# Side-chain swaps in an antibody Fv against a FeoA-like protein

The target was the ferrous iron transporter FeoA-like domain-containing protein from Gammaproteobacteria.

Target sequence: MKTQNITQAFPLAMASQGEWVKIDRVVGGKNLFKRLIAMGLIEETELQVLQRQKGNGIVVARGETRLALGIGMANKIMVVPIEEN

Starting Fv, with heavy and light chains each numbered sequentially: VH: DVQLQESGPSLVKPSQTLSLTCSVTGDSITSYTWSWIRKFPGNRLEYMGYVSYGRVLHYNPSLKSRISITRDTSKNQYYLDLNSVTTEDTATYYCANRSAEYWGQGTLVTVSA VL: DIVLTQSPATLSVTPGNSVSLSCRASQSVDLNLHWYQQKSHESPRLLIKYVSLSESGIPSRFSGSGSGTDFTLSINSVETEDFGMYFCQQSKTDPRTFGGGTKLEIK

A model of the two together, with the target as the first chain:
């Protein structure tokens, strides 16, 4: 049975604590894009939101690596939800 | 070591549904975002849509509601259904992961009366 | 849809010479531009992702440059196995789109 439920990407900044997400795309200018690529925050990267910080930052896990992201970066990383495996 | 193989009919009549299978070995289909891509005569390539696990992320608007991408995790397969085909749907169909590191061999489907 | 225009459509080259293939986008794709090779009777192969990042196993003679709307794939000292079709592809905006291709052929 075909379903028409299209999953919409949303900003990482809007993800809930504990949520598993996958990067759908990164938006923004050249300098931000290069920084995100250098951090390994590109399409298909899986993240778990570990905590939301005061001051609108977010801490995520990329595998064994923990990354603290400010709201500016977190708003430029578009994600979709995934099931924890 | 991930391998993809398309299978399905090579000839489909107009107005029928084109149905193809992508069989994946070497990893679970839940590990990637999977896509269908087709190449028309004249070398034009078109992304048809892509899915992550059981979530459809995008269908190309050019296909409107004719397209469905589904999966069967127990068989490690995902599927393309394209409804109401016309001769304009004649193409070589490929399955691939979205980042395009892995591609199937491609299967030519001709839509002809 | 973002249109990618590749030029030239056909490029004839003697092995050993270097070439540049052009891809122009109808609007900015930032760095979301990728290059593929397709030889006769084969599936496409990803060469370069995000403008300039070579895929594993790709010979160093392939390199990419550009940003925004203008992108170039360079092949230094073309080898006989390099002949075939080359496509650019953007991933910034859905639907993802491909260019029309450049055929690289022996002169």
């Amino acid at each position: 049975m075909k379903t028409q439920n299209i999953t919409q990407a949303f900003p990482l900044a809007m993800a809930s604590q504990g949520e598993w997400v996958k990067i759908d795309r990164v938006v923004g200018g050249k300098n931000l894009f290069k920084r995100l690529i250098a951090m390994g925050l590109i399409e298909e990267t899986e993240l778990q939101v570990l905590q939301r910080q005061k001051g609108n930052g977010i801490v995520v896990a990329r595998g064994e690596t923990r990354l603290a992201l400010g709201i500016g970066m977190a708003n430029k990383i578009m994600v979709v939800p995934i099931e924890e495996n | 070591d991930v391998q993809l193989q398309e299978s399905g009919p090579s000839l489909v009549k107009p107005s029928q549904t084109l149905s193809l299978t992508c069989s994946v070995t070497g990893d679970s289909i839940t590990s990637y975002t999977w896509s269908w891509i087709r190449k028309f005569p004249g070398n034009r390539l078109e992304y048809m849509g892509y899915v992550s696990y059981g979530r459809v992320l995008h269908y190309n608007p050019s296909l409107k509601s004719r397209i469905s991408i589904t999966r069967d995790t127990s068989k490690n397969q995902y599927y393309l259904d394209l409804n109401s085909v016309t001769t304009e749907d004649t193409a070589t169909y490929y399955c691939a992961n979205r980042s395009a590191e892995y591609w199937g061999q491609g299967t030519l489907v001709t839509v002809s009366a | 849809d973002i249109v990618l225009t590749q030029s030239p459509a056909t490029l004839s080259v003697t092995p050993g010479n270097s070439v540049s293939l052009s891809c122009r986008a109808s609007q900015s794709v930032d760095l979301n531009l990728h290059w593929y090779q397709q030889k006769s009777h084969e599936s496409p192969r990803l060469l370069i992702k995000y403008v300039s990042l070579s895929e594993s196993g790709i010979p160093s003679r392939f390199s990419g440059s550009g940003s925004g709307t203008d992108f170039t794939l360079s092949i230094n000292s073309v080898e006989t196995e390099d002949f075939g079709m080359y496509f650019c592809q953007q991933s910034k905006t859905d639907p993802r789109t491909f260019g029309g291709g450049t055929k690289l052929e022996i002169k």

All structures and binding outcomes here were estimated by computation, and none has been measured.

## Heavy S99->T

Heavy S99, in CDR-H3, made a hydrogen bond to target E43. Swapping it for threonine was predicted to spare affinity, so the starting design remained the reference, the best design so far.

T99 rested against E43 without the hydrogen bond. The extra methyl group may have made up for the lost polar contact.

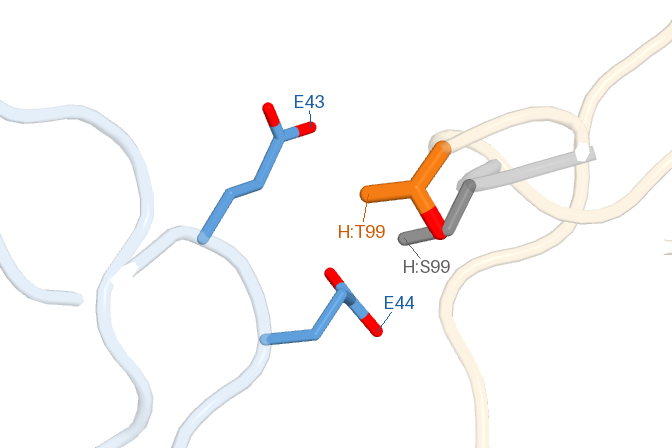
Heavy S99->T beside target E43 and E44, with the old side chain in gray, the new one in orange and target residues in blue. Only one of the repeated predictions is pictured each time, with dashes for its possible hydrogen bonds; a bond that most other predictions lack is treated as absent in the text.

## Light S91->Y

Light S91, in CDR-L3, only grazed target R25 and E43. Applied to the reference, S91->Y strongly disfavored binding in the prediction and was dropped.

The candidate had no reliable bound arrangement, leaving no new contacts to inspect. A plausible reason is that serine occupied a tight space with no room for an aromatic ring.

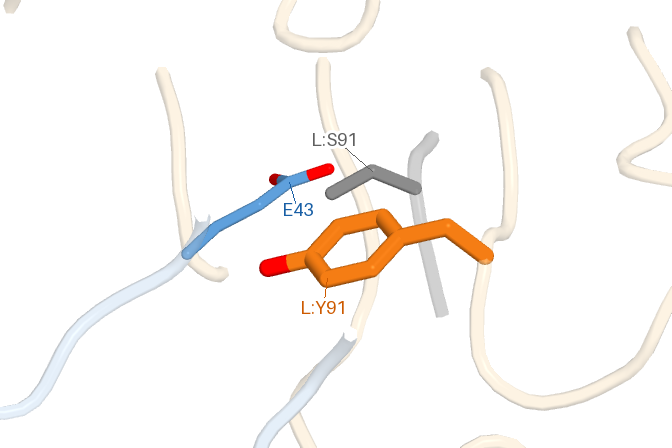
Light S91->Y with target E43.

## Heavy R98->L

Heavy R98, in CDR-H3, formed salt bridges with target D24, E43 and E44, and also leaned against E43. As far as predicted binding went, R98->L was highly detrimental, and arginine stayed.

The complex could no longer be modelled with confidence. Leucine offers neither charge nor hydrogen bonds, so it probably left this acidic patch without a partner.

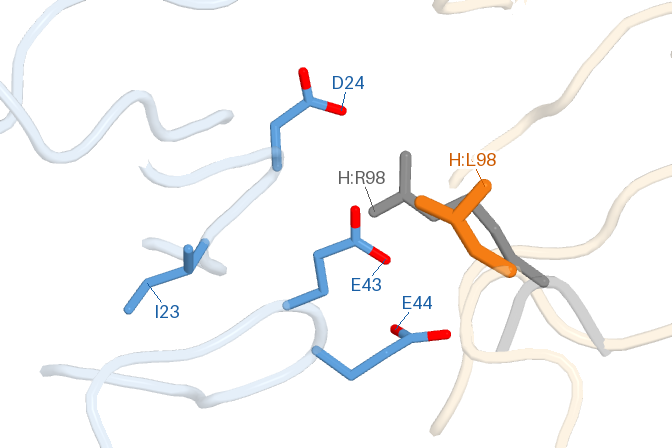
Heavy R98->L with target I23, D24, E43 and E44.

## Light L53->F

Light L53, in CDR-H2's light-chain counterpart, CDR-L2, sat against I37 on a target helix. L53->F was expected to leave binding about as it was, and the reference did not change.

F53 kept the I37 contact, while light L31 picked up one with target K34. Either hydrophobic side chain seemed able to cover I37, with no evident reward for the larger one.

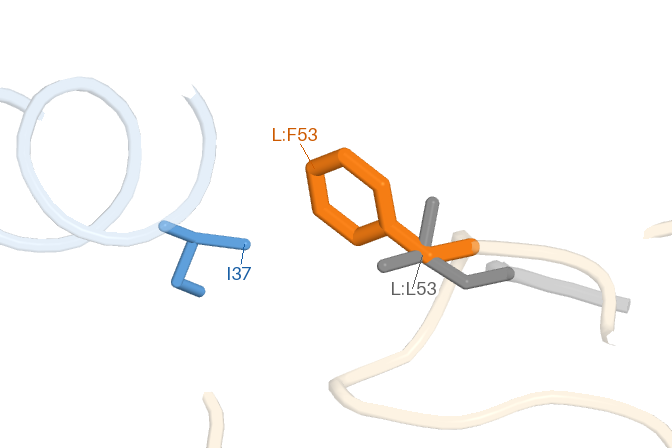
Light L53->F with target I37.

## Light D94->P

Light D94, in CDR-L3, held a salt bridge with target R25. With D94->P engineered in, the Fv was predicted to be a far looser partner, and the swap was discarded.

No dependable docked structure emerged. Proline removes the negative charge and also constrains the loop backbone, and either could have been responsible.

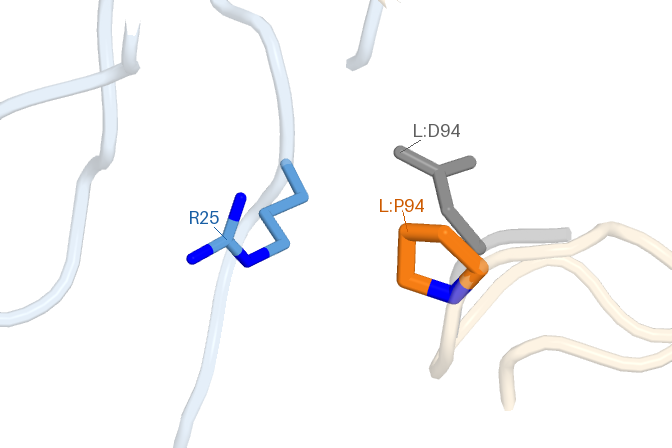
Light D94->P with target R25.

## Heavy R98->K

This candidate put lysine in place of heavy R98, the arginine paired with target D24, E43 and E44. After R98->K, the modelled binder held the target more tightly than the reference did, and it became the new reference.

K98 kept the salt bridges to D24 and E44, lay against E44 and added a hydrogen bond to the D24 backbone, though it lost E43 in this model. Taken with the leucine result, this suggests that the site needs a positive charge, and that lysine's compact tip fits it better than arginine's broad one.

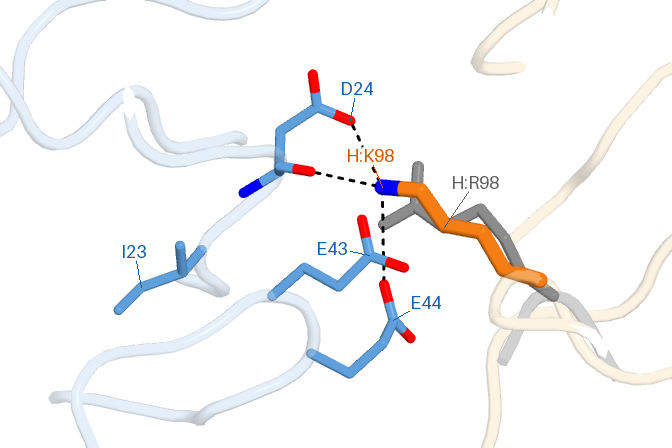
Heavy R98->K with target I23, D24, E43 and E44.

## Heavy Y53->I

In the new reference, heavy Y53 of CDR-H2 hydrogen-bonded to target E46 and touched I82. The Y53->I swap left computed affinity essentially intact and was not carried forward.

I53 made no consistent contact with the target. Since losing the tyrosine's interactions cost so little, they were probably peripheral.

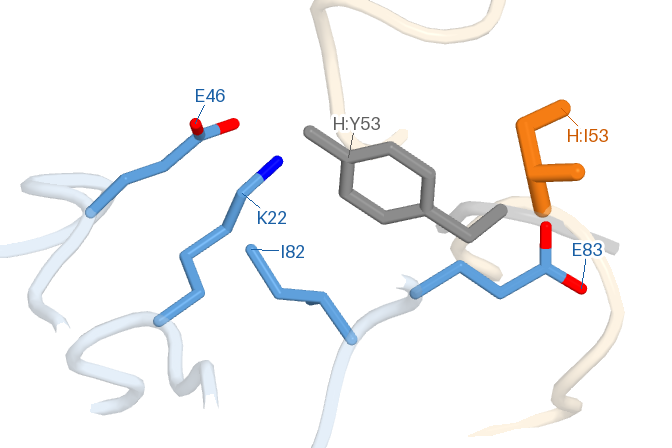
Heavy Y53->I with target K22, E46, I82 and E83.

## Light N32->I

Light N32, in CDR-L1, lay against F33 on the target helix. Applied to the reference, N32->I was binding-neutral in the prediction, so asparagine was retained.

I32 still met F33. Elsewhere, heavy S68 gained a hydrogen bond to target Q4 and heavy N83 reached target M1, while heavy L57 lost target V80. These distant changes may have offset one another, but a greasier neighbor for F33 brought no net benefit.

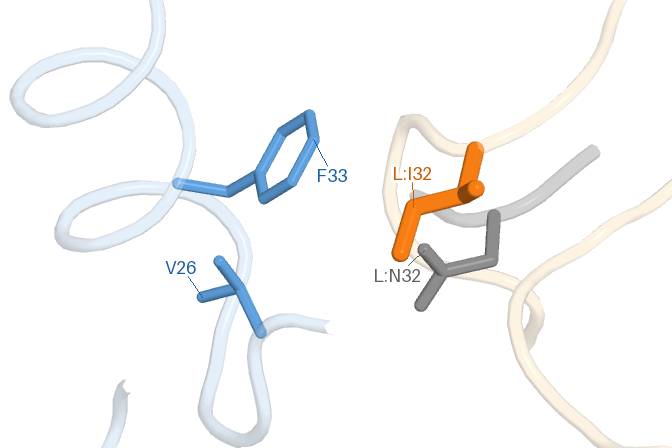
Light N32->I with target V26 and F33.

## Light Y50->F

Light Y50, in CDR-L2, nestled against target F33 and I37. For predicted binding, Y50->F was severely detrimental, and the reference stood.

The candidate could not be placed on the target with confidence. Only a hydroxyl group had been removed, and the tyrosine's nonpolar contacts do not explain why that mattered so much.

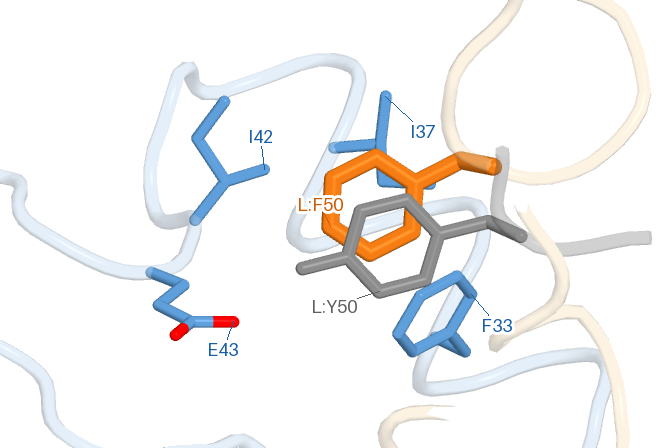
Light Y50->F with target F33, I37, I42 and E43.

## Light R96->N

Light R96, in CDR-L3, formed a salt bridge with target E43 while sitting near the like charge of target R25. R96->N was expected to weaken binding sharply and was set aside.

The prediction settled on no trustworthy complex. Short, neutral asparagine would relieve any repulsion from R25, but the pairing with E43 was probably worth much more.

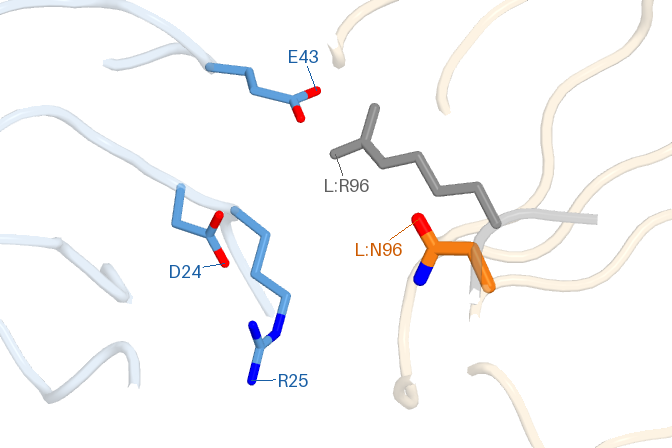
Light R96->N with target D24, R25 and E43.

## Light D30->Y

Light D30, in CDR-L1, just brushed G28 in a target loop. With tyrosine there, the target was predicted to find the Fv a looser partner, so aspartate stayed.

Y30 lay across target V27 and G28. Light N32 also gained a hydrogen bond to the target V26 backbone, and heavy S68 one to target Q4. The added contacts do not account for the decline, though a small polar residue may simply suit this loop better.

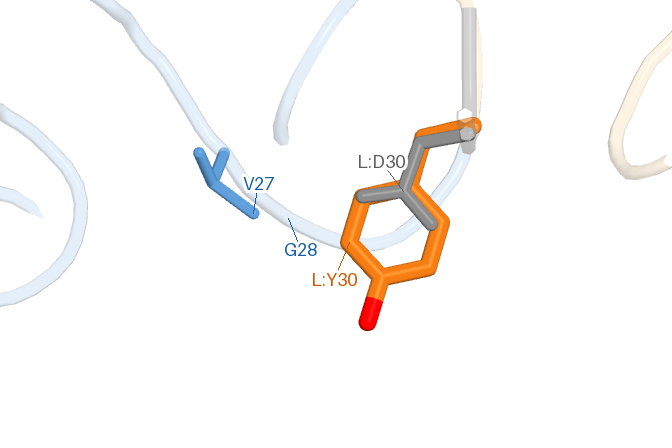
Light D30->Y with target V27 and G28.

## Heavy L57->N

Heavy L57, in CDR-H2, was tucked against target T7 and V80. After L57->N, the modelled binder held on far more loosely than the reference, which was kept.

N57 only skimmed target I6. Its neighbor, heavy V56, lost both its contact with I6 and its backbone-to-backbone hydrogen bond with T7. Heavy K98 lost its salt bridge to target E44 and came close to the positive target R25, and a new hydrogen bond from the heavy S31 backbone to target K22 did not compensate. The leucine's hydrophobic contact apparently helped hold the surrounding interface in register.

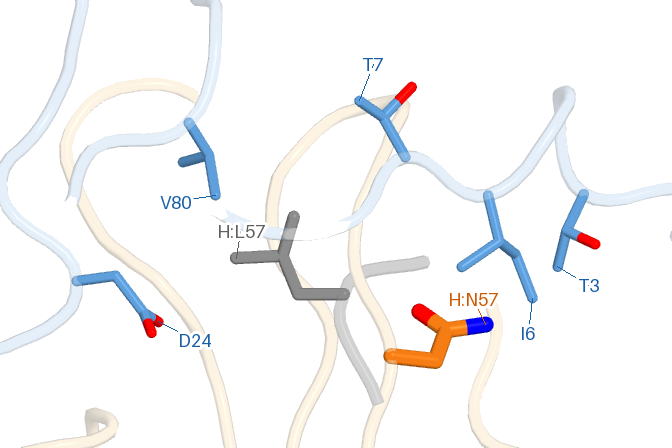
Heavy L57->N with target T3, I6, T7, D24 and V80.

## Heavy S52->R

Heavy S52, in CDR-H2, made a hydrogen bond to target K22. The S52->R swap badly compromised predicted affinity and went no further.

No credible binding mode remained. Arginine probably crowded a space suited to serine while bringing a positive charge up against the lysine.

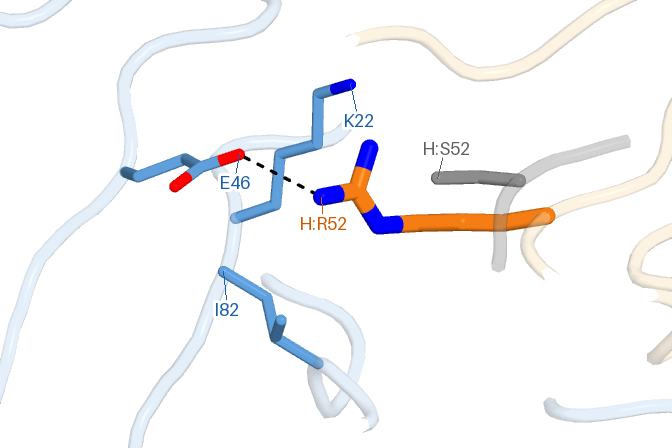
Heavy S52->R with target K22, E46 and I82.

## Light K92->R

Light K92, in CDR-L3, hydrogen-bonded to target R25 through its backbone. Applied to the reference, K92->R favored binding in the prediction, and this candidate took over as the reference, with heavy K98 still in place.

R92 preserved the backbone bond and also settled against target V27. Light N32 gained a hydrogen bond to the target V26 backbone, while heavy R55 lost contact with target P81. Arginine's longer, flat-ended side chain likely helped by covering V27 at no cost in charge.

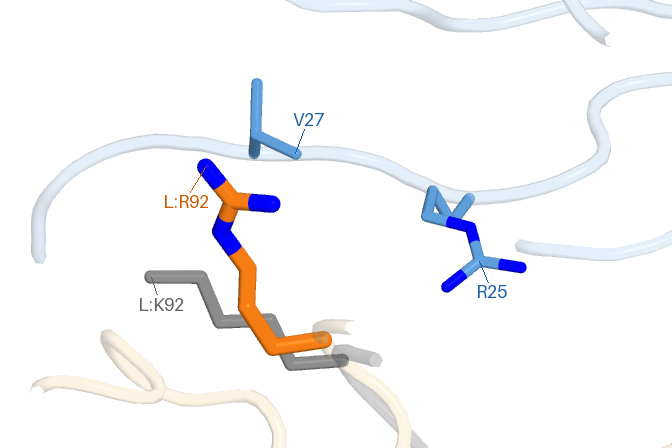
Light K92->R with target R25 and V27.

## Heavy L57->D

Here aspartate replaced heavy L57, which still rested on target T7 and V80. In terms of computed binding, L57->D was very detrimental, and leucine was kept.

D57 had only a glancing contact with target N5, and the Fv shifted on the target. Heavy V56 moved onto T7 and V80, giving up I6 and its backbone bond to T7. Heavy S52 lost its hydrogen bond to target K22, and light Y50 gained contact with target I37. As with asparagine, a polar group seemed unable to stand in for leucine, and nearby target D24 may have repelled the added negative charge.

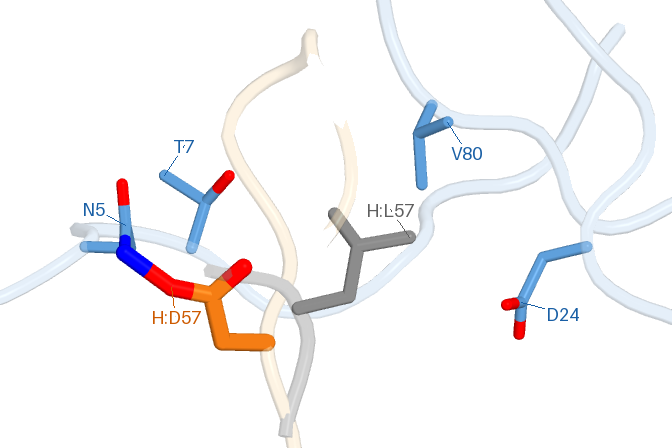
Heavy L57->D with target N5, T7, D24 and V80.

## Heavy Y50->K

Heavy Y50, in CDR-H2, made a hydrogen bond to target R25. Y50->K was expected to weaken binding greatly and was not adopted.

The bound structure became too uncertain to interpret. Lysine would remove the ring and its hydroxyl and put a positive charge beside R25, a likely source of repulsion.

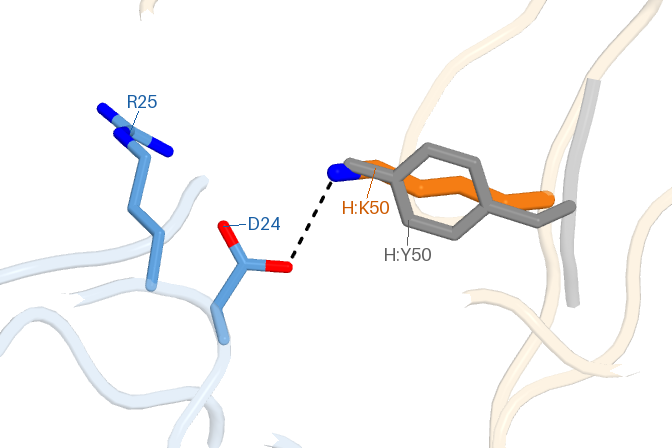
Heavy Y50->K with target D24 and R25.

## Light L31->M

Light L31, in CDR-L1, pressed against K30 and F33 on the target helix. With L31->M built in, the Fv was predicted to be a tighter partner, and it became the reference.

M31 touched the same residues, so the contacts alone do not explain the gain. Flexible, unbranched methionine may have molded more closely to the F33 ring and the aliphatic stem of K30.

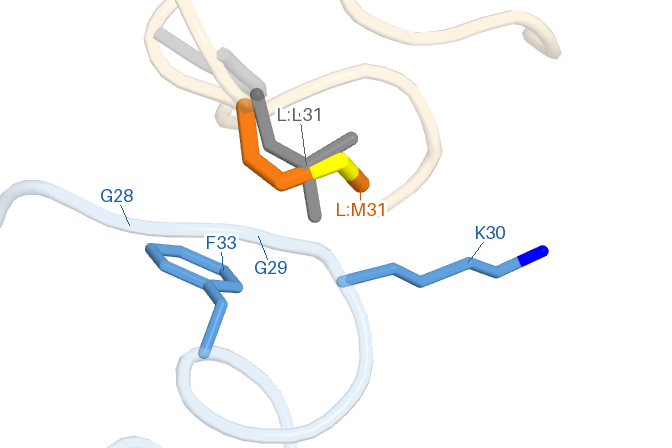
Light L31->M with target G28, G29, K30 and F33.

## Heavy R98->K, light K92->R and light L31->M together

The best design overall carried these three swaps. It was predicted to bind far better than the starting Fv, with a confidently modelled interface in which heavy K98 paired with target E43 as well as D24 and E44.

Final Fv: VH: DVQLQESGPSLVKPSQTLSLTCSVTGDSITSYTWSWIRKFPGNRLEYMGYVSYGRVLHYNPSLKSRISITRDTSKNQYYLDLNSVTTEDTATYYCANKSAEYWGQGTLVTVSA VL: DIVLTQSPATLSVTPGNSVSLSCRASQSVDMNLHWYQQKSHESPRLLIKYVSLSESGIPSRFSGSGSGTDFTLSINSVETEDFGMYFCQQSRTDPRTFGGGTKLEIK

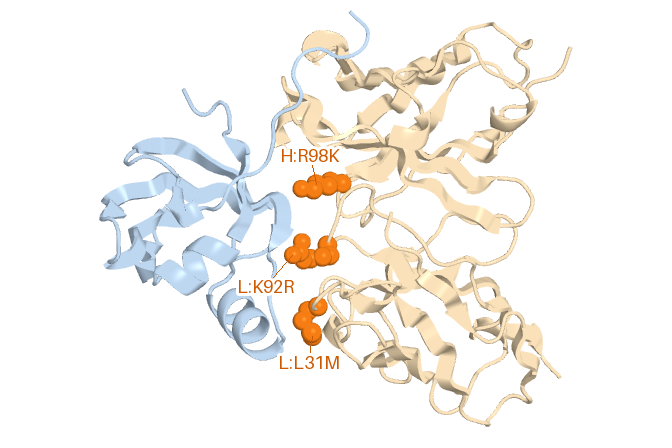
The final complex, with the target in pale blue, the binder in pale orange and the side chains that differ from the start as orange spheres.

## What this target wants from a binder

The predictions favor complementary charges at the core. The target's acidic D24, E43 and E44 call for a positive residue at heavy 98, preferably lysine, and for arginine at light 96. Target R25 is served by light D94 and heavy Y50, and target K22 by small hydroxyl-bearing residues, heavy T33 and S52, although the S52 bond was absent from the final model.

Around that core, the predictions favor well-fitted nonpolar contacts: leucine at heavy 57 against target T7 and V80, methionine at light 31 against target K30 and F33, and arginine at light 92 lying over target V27. Light 50, against the same helix as light 31, is best left as tyrosine, hydroxyl included. Heavy 53, heavy 99, light 32 and light 53 each tolerated the one alternative tried, without a gain.

The changes to avoid, on these predictions, are removing the core charges, adding positive charge beside target K22 or R25, making heavy 57 polar, and putting a bulky ring at light 91 or light 30. Every predicted improvement came from a swap that kept a residue's chemical character and adjusted its shape.